Notebook: Minibinder Mutants Against a YbjN Domain-Containing Protein

The target was a YbjN domain-containing protein from Providencia, or one domain of it, and the binder was a minibinder of 80 residues.

Target sequence: MTSKIYTNENITISSLLDTYREASIDVFRASTDPDVTEMFAIKEFNVPVRVHLHANKEYITLVFIYETSTLINDEQKLRIINQINEECLLIRAYMNEDSAVLIQTDICLVGGIAESNIISTTNLFCMTISNIFNDERTGLLFA

Starting binder sequence: MAMERLKEILEKAKKKAEEKGGEISPDEEYIIFLLEELVDAGIEDEEIERLIELLENAEDEKYREKAVYLLVRLYMKYVR

All structures and all effects on binding given here were computed with a prediction model, and no experiment has confirmed them.

1. The first mutation was glutamate 29 to isoleucine, in the binder's helix 2. Glu29 packed against the target's Arg29 and Ala30, and its side chain hydrogen-bonded to the backbone of target Ala30 and Ser31. The mutant was predicted to bind more weakly, so the starting design remained the best design so far. Ile29 packed on target Phe28 instead. New contacts elsewhere, including a salt bridge from binder Lys66 to target Asp98, did not make up the difference. The likely reason is that isoleucine's side chain cannot form hydrogen bonds.

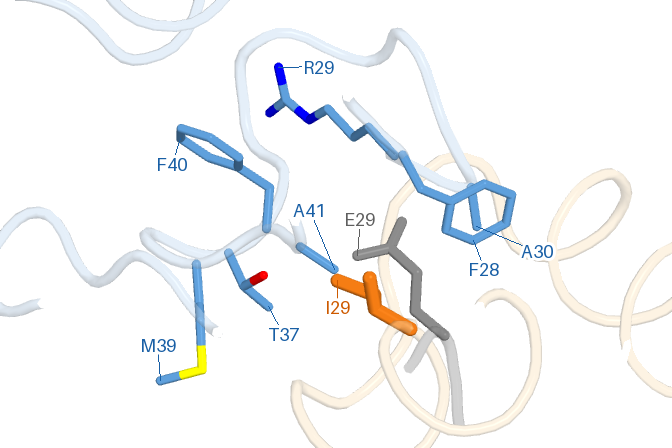
Glutamate 29 to isoleucine, with the old side chain in gray, the new one in orange and target residues, including Phe28, Arg29 and Ala30, in blue. Only one of the repeated predictions is pictured each time, with dashes for its possible hydrogen bonds; the discussion ignores those that don't recur across predictions.

2. Next came glutamate 23 to aspartate, in the loop before helix 2. Glu23 made only slight contact with target Ser31. The mutant was predicted to bind more tightly, and it became the best design so far. Asp23 now packed against target Val36, and binder Val72 gained a contact with target Ile65. Both residues carry a negative charge, and aspartate is merely shorter, so the contacts explain the gain only in part.

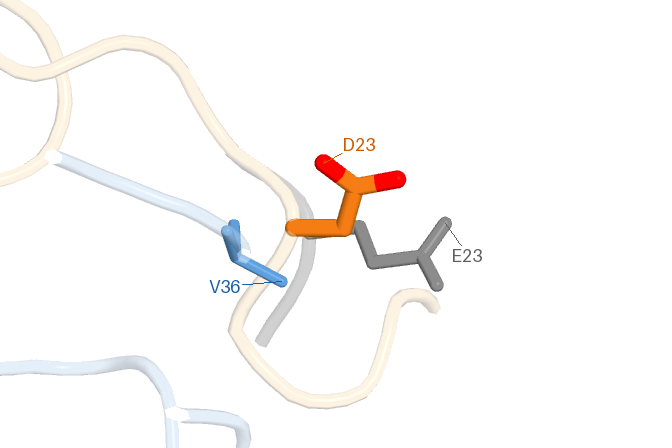
Glutamate 23 to aspartate, shown with target Val36.

3. Position 29 was then changed from glutamate to glycine. In the best design so far, Glu29 packed on target Phe28, Arg29 and Ala30 and hydrogen-bonded through its side chain to the backbone of Ala30. This mutation was expected to reduce affinity and was not kept. Gly29 had only faint contact with Phe28 and Ala30. Nearby, binder Pro26 lost target Met39, while Asp23 left Val36 and came close to target Asp33, a like charge. Glycine has no side chain with which to replace the lost packing and hydrogen bond, which probably accounts for much of the effect.

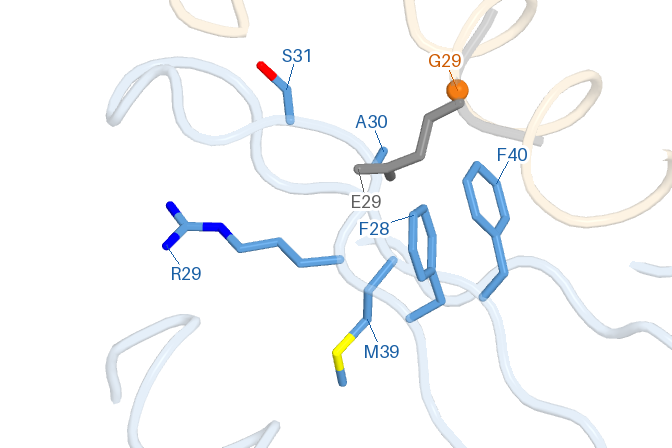
Glutamate 29 to glycine, shown with target residues including Phe28, Arg29, Ala30 and Ser31.

4. Tyrosine 30 to valine was the next mutation in helix 2. Tyr30 packed on target Ala41, Pro48 and Arg50, and its side chain hydrogen-bonded to the backbone of Pro48. The mutant was expected to be a far weaker binder, and the best design so far was left as it was. The model could no longer place the binder on the target with confidence, so there were no new contacts to read. Valine is smaller and lacks the hydroxyl group, so it probably could not replace either the packing or the hydrogen bond.

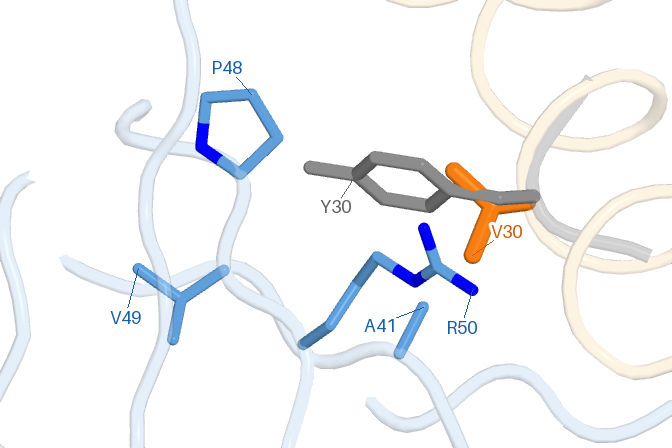
Tyrosine 30 to valine, laid onto the earlier design's pose, with target Ala41, Pro48, Val49 and Arg50.

5. In helix 4, methionine 76 was changed to lysine. Met76 sat among target Val47, Phe64, Tyr66 and Phe133, a largely greasy and aromatic group. The mutation was predicted to be very harmful and was dropped. Again the model gave no dependable placement of the binder. Lysine's positive charge was probably a poor match for these mostly nonpolar neighbors.

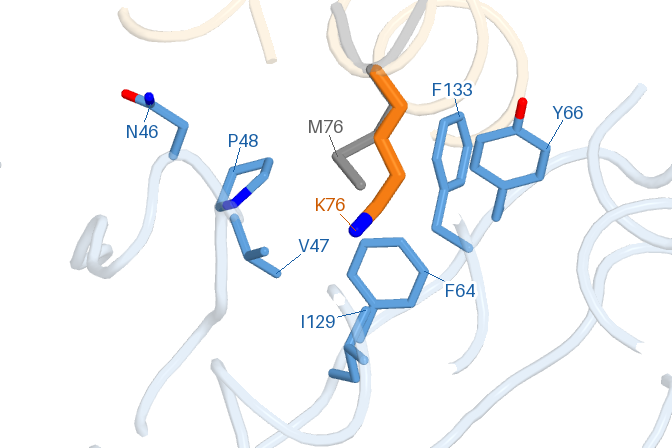
Methionine 76 to lysine, laid onto the earlier design's pose, with target residues including Val47, Phe64, Tyr66 and Phe133.

6. Glutamate 29 to alanine followed. The glutamate still packed on target Phe28, Arg29 and Ala30, with its side-chain hydrogen bond to the backbone of Ala30. Binding was predicted to weaken, and glutamate stayed in place. Ala29 kept only a light touch on Phe28. Also missing were the salt bridges from binder Arg50 to target Glu67 and from binder Lys62 to target Glu97. Alanine's small methyl group cannot hydrogen-bond, a plausible cause of the loss.

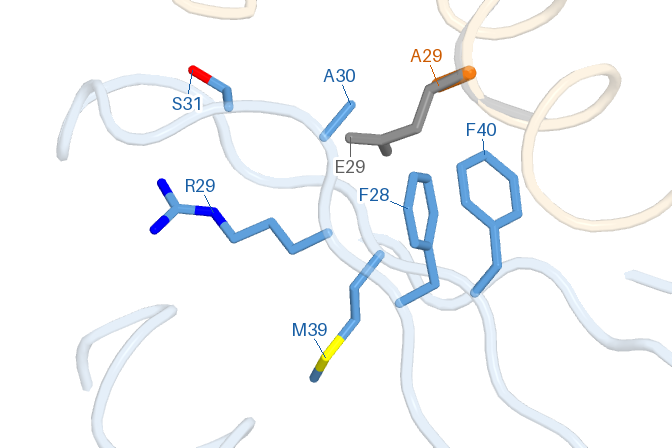
Glutamate 29 to alanine, shown with target residues including Phe28, Arg29, Ala30 and Ser31.

7. Two mutations were made together: glycine 22 to alanine, in the loop before helix 2, and glutamate 47 to aspartate, in helix 3. Gly22 lightly touched target Ala30, Ser31 and Val36, while Glu47 had no lasting contact with the target. The pair was predicted to be harmless, with binding about the same, and neither mutation was carried forward. Ala22 made light contact with target Ser31, Thr32, Asp33 and Val36, Asp47 still had no steady partner, and Asp23 lost Val36. Both changes were small and lay where the binder held the target only loosely, which may be why little changed.

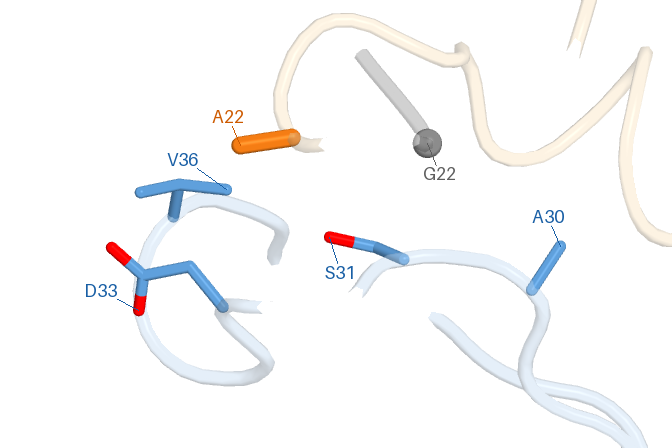
Glycine 22 to alanine, shown with target Ala30, Ser31, Asp33 and Val36.

8. Phenylalanine 33 to isoleucine was tried in helix 2. Phe33 packed on target Phe28, Ala41 and Lys43. The mutant was predicted to bind more weakly, and the phenylalanine was retained. Ile33 kept Phe28 but lost Ala41 and Lys43, and contacts made by binder Asp23, Ile32 and Val72 also disappeared. Isoleucine is smaller than phenylalanine and has no aromatic ring, so it probably covered less of this surface.

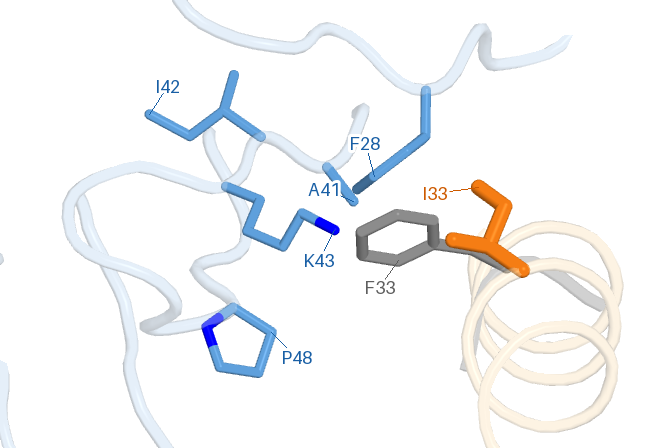
Phenylalanine 33 to isoleucine, shown with target Phe28, Ala41, Ile42, Lys43 and Pro48.

9. The next mutation, valine 72 to serine, lay in helix 4. Val72 packed on target Phe64, Ile65 and Tyr66. This mutation was expected to enhance affinity, and the mutant became the best design so far. Ser72 gave up that packing but formed a side-chain hydrogen bond to the backbone of target Ile65; binder Phe33 lost its contact with Lys43. The new hydrogen bond, which valine could not make, is the likeliest source of the gain.

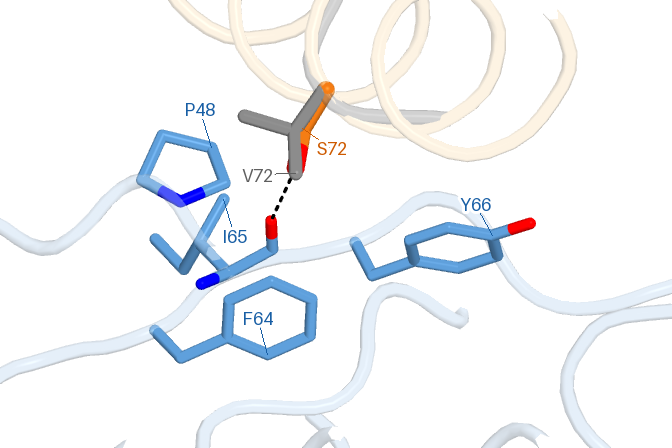
Valine 72 to serine, shown with target Pro48, Phe64, Ile65 and Tyr66.

10. Position 33 was revisited with phenylalanine 33 to glutamate. At this stage Phe33 packed on target Phe28 and Ala41. The mutant was predicted to bind much more weakly and was set aside. No reliable placement on the target came out of the model. A negative charge in place of an aromatic ring probably suited these nonpolar neighbors badly.

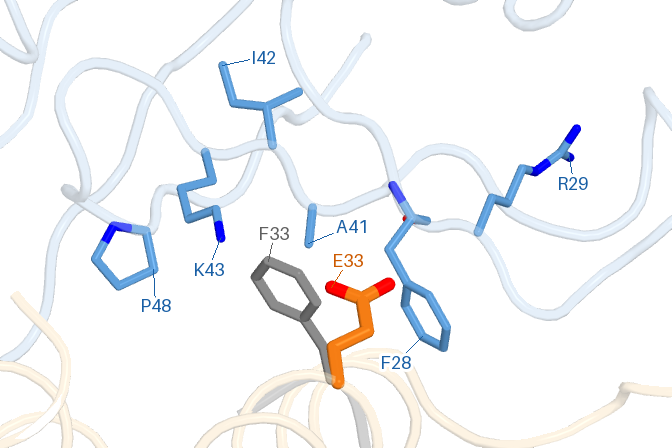
Phenylalanine 33 to glutamate, laid onto the earlier design's pose, with target residues including Phe28, Ala41, Ile42 and Lys43.

11. This mutant carried two mutations, glutamate 37 to aspartate in helix 2 and tyrosine 75 to tryptophan in helix 4. Glu37 formed a salt bridge with target Lys43; Tyr75 hydrogen-bonded to the same lysine and packed on target Pro48. Together they were predicted to strengthen binding, and both were carried into the new best design so far. Asp37 kept the salt bridge, while Trp75 packed on Lys43, Asn46 and Pro48. Tryptophan's larger aromatic surface may have helped, but the two effects were not separated.

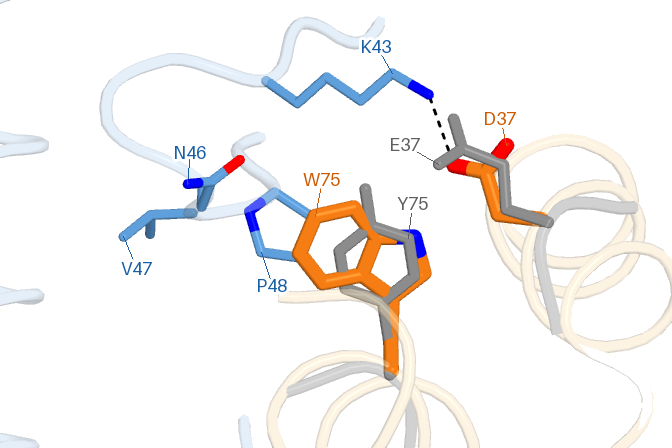
Tyrosine 75 to tryptophan and glutamate 37 to aspartate, shown with target Lys43, Asn46, Val47 and Pro48.

12. Another pair joined leucine 34 to tyrosine, in helix 2, with arginine 73 to alanine, in helix 4. Leu34 packed on target Pro48. Arg73 packed on target Tyr66 and Glu67, and its side chain hydrogen-bonded to the backbone of Phe142 and Ala143. The double mutant was expected to be a much weaker binder, and neither change was kept. Tyr34 gained packing and hydrogen bonds, but Ala73 held only Tyr66, and binder Tyr30 lost both Ala41 and its hydrogen bond to Pro48. Alanine cannot replace arginine's hydrogen bonds, though this pair alone cannot show which mutation did the damage.

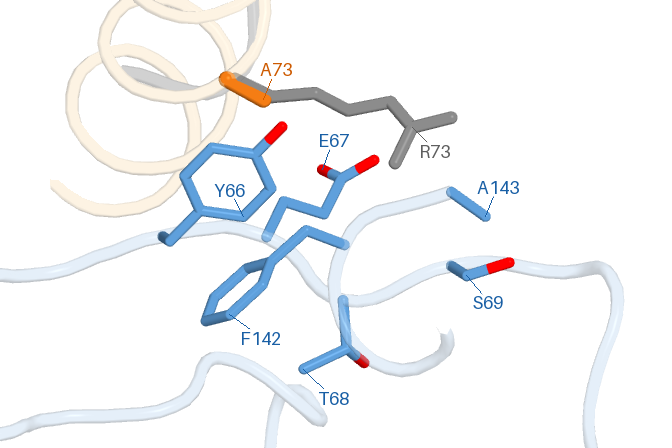
Arginine 73 to alanine, shown with target residues including Tyr66, Glu67, Phe142 and Ala143.

13. Arginine 80 to leucine changed the binder's last residue. Arg80 packed on target Asn46 and Phe133 and hydrogen-bonded to Ser130 and Asn134. The mutation was predicted to be very harmful, and the arginine stayed. Leu80 only grazed Asn46, and Tyr30 lost its hydrogen bond to the backbone of Pro48. Leucine has nothing to offer the polar side chains of Ser130 and Asn134, a probable part of the cause.

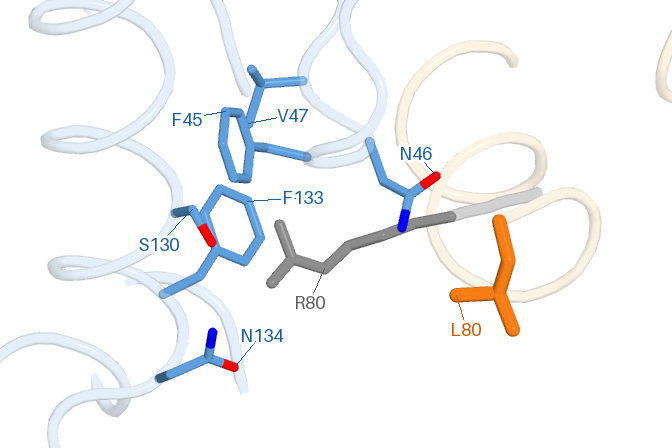
Arginine 80 to leucine, shown with target residues including Asn46, Ser130, Phe133 and Asn134.

14. Two aspartates in helix 2 were lengthened together: aspartate 27 to glutamate and aspartate 37 to glutamate. Asp27 formed a salt bridge with target Arg50, and Asp37 formed one with target Lys43. A large loss of affinity was expected, and both aspartates were retained. The model found no trustworthy placement for this mutant. The charges were unchanged, so the added length may have been the problem. Earlier designs had accommodated Glu37, alongside Tyr75, which casts some suspicion on position 27 without settling the matter.

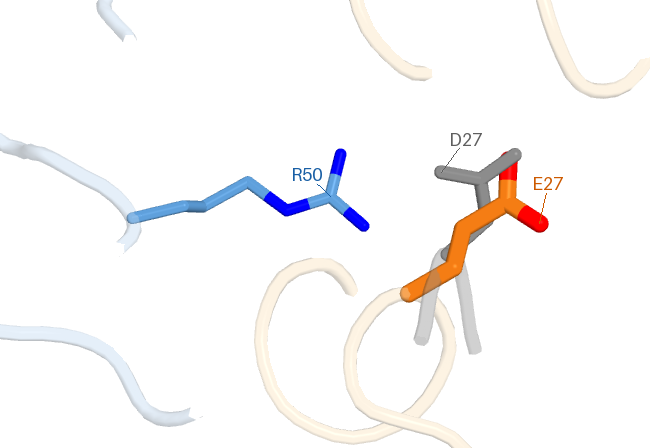
Aspartate 27 to glutamate, laid onto the earlier design's pose, with target Arg50.

15. Methionine 76 to isoleucine tested another nonpolar side chain in helix 4. Met76 now packed on target Val47, Pro48, Phe64, Tyr66 and Phe133. Binding was predicted to weaken greatly, so methionine was kept. Ile76 retained all of these contacts except Val47, while Tyr30 lost its hydrogen bond to the backbone of Pro48. Isoleucine's shorter, branched side chain may have fitted less well, but the contacts do not fully explain so large a drop.

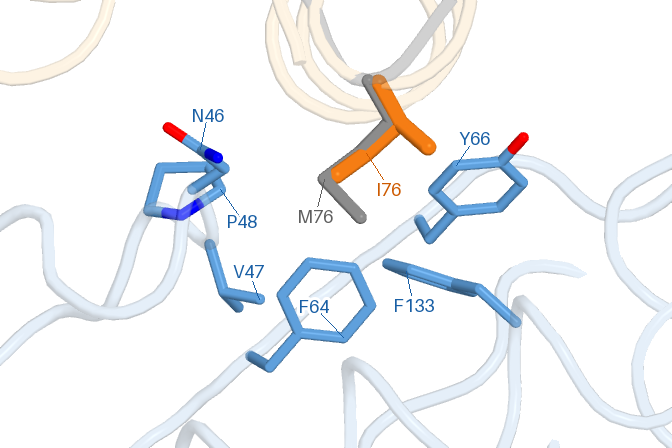
Methionine 76 to isoleucine, shown with target residues including Val47, Pro48, Phe64, Tyr66 and Phe133.

16. Glutamate 29 to glutamine was combined with glutamate 53 to serine, in helix 3. Glu29 packed on target Phe28, Arg29 and Ala30 and hydrogen-bonded to the backbone of Ala30; Glu53 had no steady contact with the target. The combination was predicted to leave binding essentially unchanged, and it was not adopted. Gln29 reproduced every contact of Glu29, and Ser53 remained without a partner. Glutamine is nearly the same size as glutamate and can also hydrogen-bond, which probably explains the match.

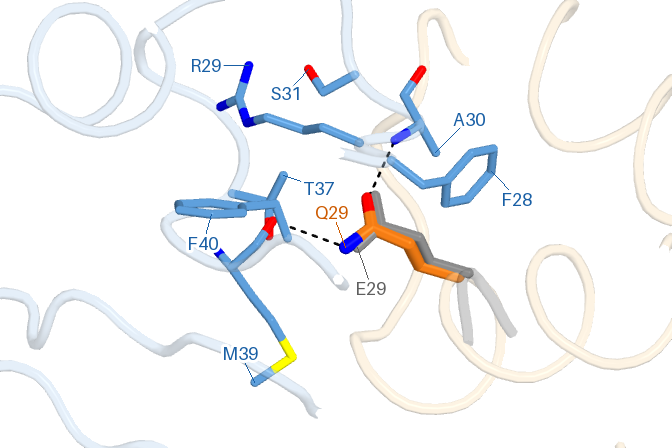
Glutamate 29 to glutamine, shown with target residues including Phe28, Arg29, Ala30 and Ser31.

17. In the loop before helix 2, aspartate 23 was changed to leucine. Asp23 made slight contact with target Val36. No real change in binding was predicted, and aspartate remained in the best design so far. Leu23 packed more fully on Val36, as one nonpolar side chain can on another. The contacts do not show why this brought no further gain.

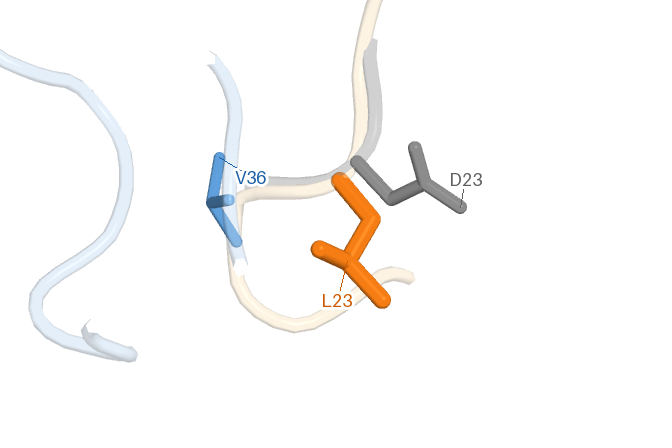
Aspartate 23 to leucine, shown with target Val36.

18. Arginine 73 to proline altered helix 4 on its own. Arg73 packed on target Tyr66 and Glu67, with side-chain hydrogen bonds to the backbone of Phe142 and Ala143. The mutant was predicted to be a far weaker binder and was rejected. Pro73 touched only Tyr66; Tyr30 lost Ala41 and its hydrogen bond to Pro48, and Met76 lost Val47. Proline cannot supply arginine's hydrogen bonds and tends to disrupt helices, so either effect may have contributed.

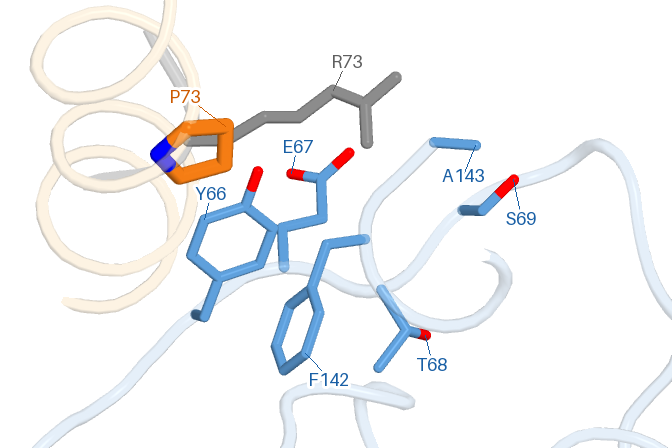
Arginine 73 to proline, shown with target residues including Tyr66, Glu67, Phe142 and Ala143.

19. Arginine 50 to glutamate reversed a charge in helix 3. The binder's Arg50 formed a salt bridge with target Glu67. The mutation was expected to reduce affinity sharply, and the best design so far was unchanged. Glu50 had no steady contact, and nearby the backbone hydrogen bond between binder Tyr69 and target Glu67 was lost, as was Arg73's bond to Phe142. Two negative charges repel, which probably turned an attraction into a penalty.

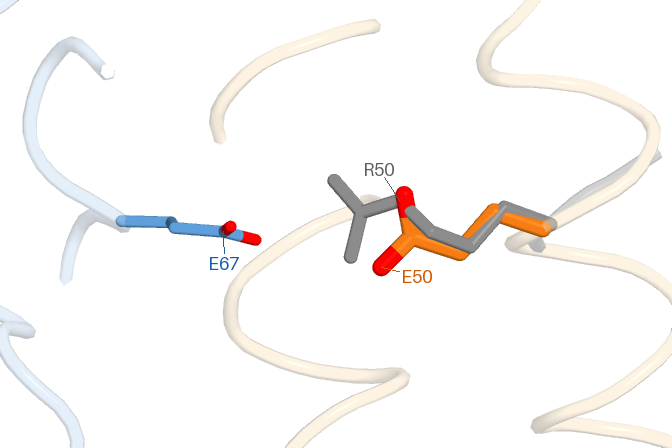
Arginine 50 to glutamate, shown with target Glu67.

The best design overall was the mutant from paragraph 11. It carried glutamate 23 to aspartate, valine 72 to serine, glutamate 37 to aspartate and tyrosine 75 to tryptophan, and was predicted to bind much more tightly than the starting design.

Final binder sequence: MAMERLKEILEKAKKKAEEKGGDISPDEEYIIFLLEDLVDAGIEDEEIERLIELLENAEDEKYREKAVYLLSRLWMKYVR

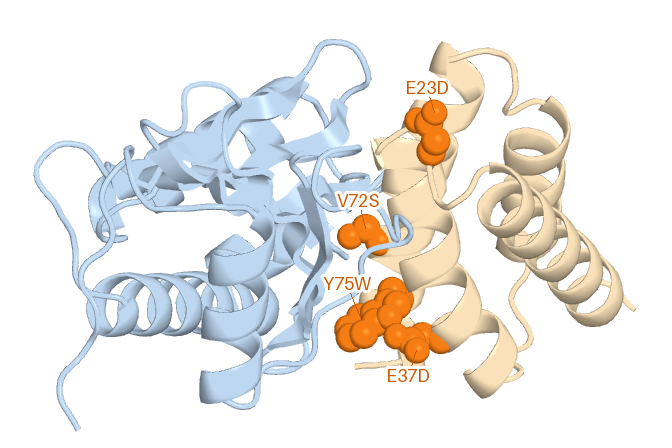
The whole final complex, with the target in pale blue, the binder in pale orange and the side chains that differ from the start as orange spheres.

What this target wants from a binder, as far as the predictions go, is a nonpolar core with well-placed polar and charged partners around it. In helix 2, they favor an aromatic ring at position 33, beside target Phe28 and Ala41; isoleucine was worse and glutamate much worse. They also favor tyrosine at 30, which both packs and hydrogen-bonds near Pro48. At 29, the side chain should be long enough to pack and able to hydrogen-bond to the backbone of Ala30. Glutamate did this, and glutamine appeared equivalent when paired with a change at 53, whereas isoleucine, glycine and alanine all fell short.

In helix 4, the predictions favor methionine at 76, against Val47, Phe64, Tyr66 and Phe133; neither a charged lysine nor a branched isoleucine would do. Serine at 72 was preferred to valine. Tryptophan at 75 looked promising over Lys43 and Pro48, although it was tested only together with aspartate 37. Arginine is favored at 73 and 80, where it reaches hydrogen-bonding partners near the end of the target chain. The case at 73 rests on proline alone and on alanine paired with a change at 34.

Charge should complement the target: a positive residue at 50 to meet Glu67, and negative ones at 27 and 37 to meet Arg50 and Lys43. Lengthening both of those aspartates at once is best avoided, though which one matters more is unresolved. The loop at 23 was more forgiving, with aspartate preferred to glutamate and leucine about equal to aspartate. The paired changes involving 22, 47 and 53 had little predicted effect, so those positions look like safer places to vary the sequence.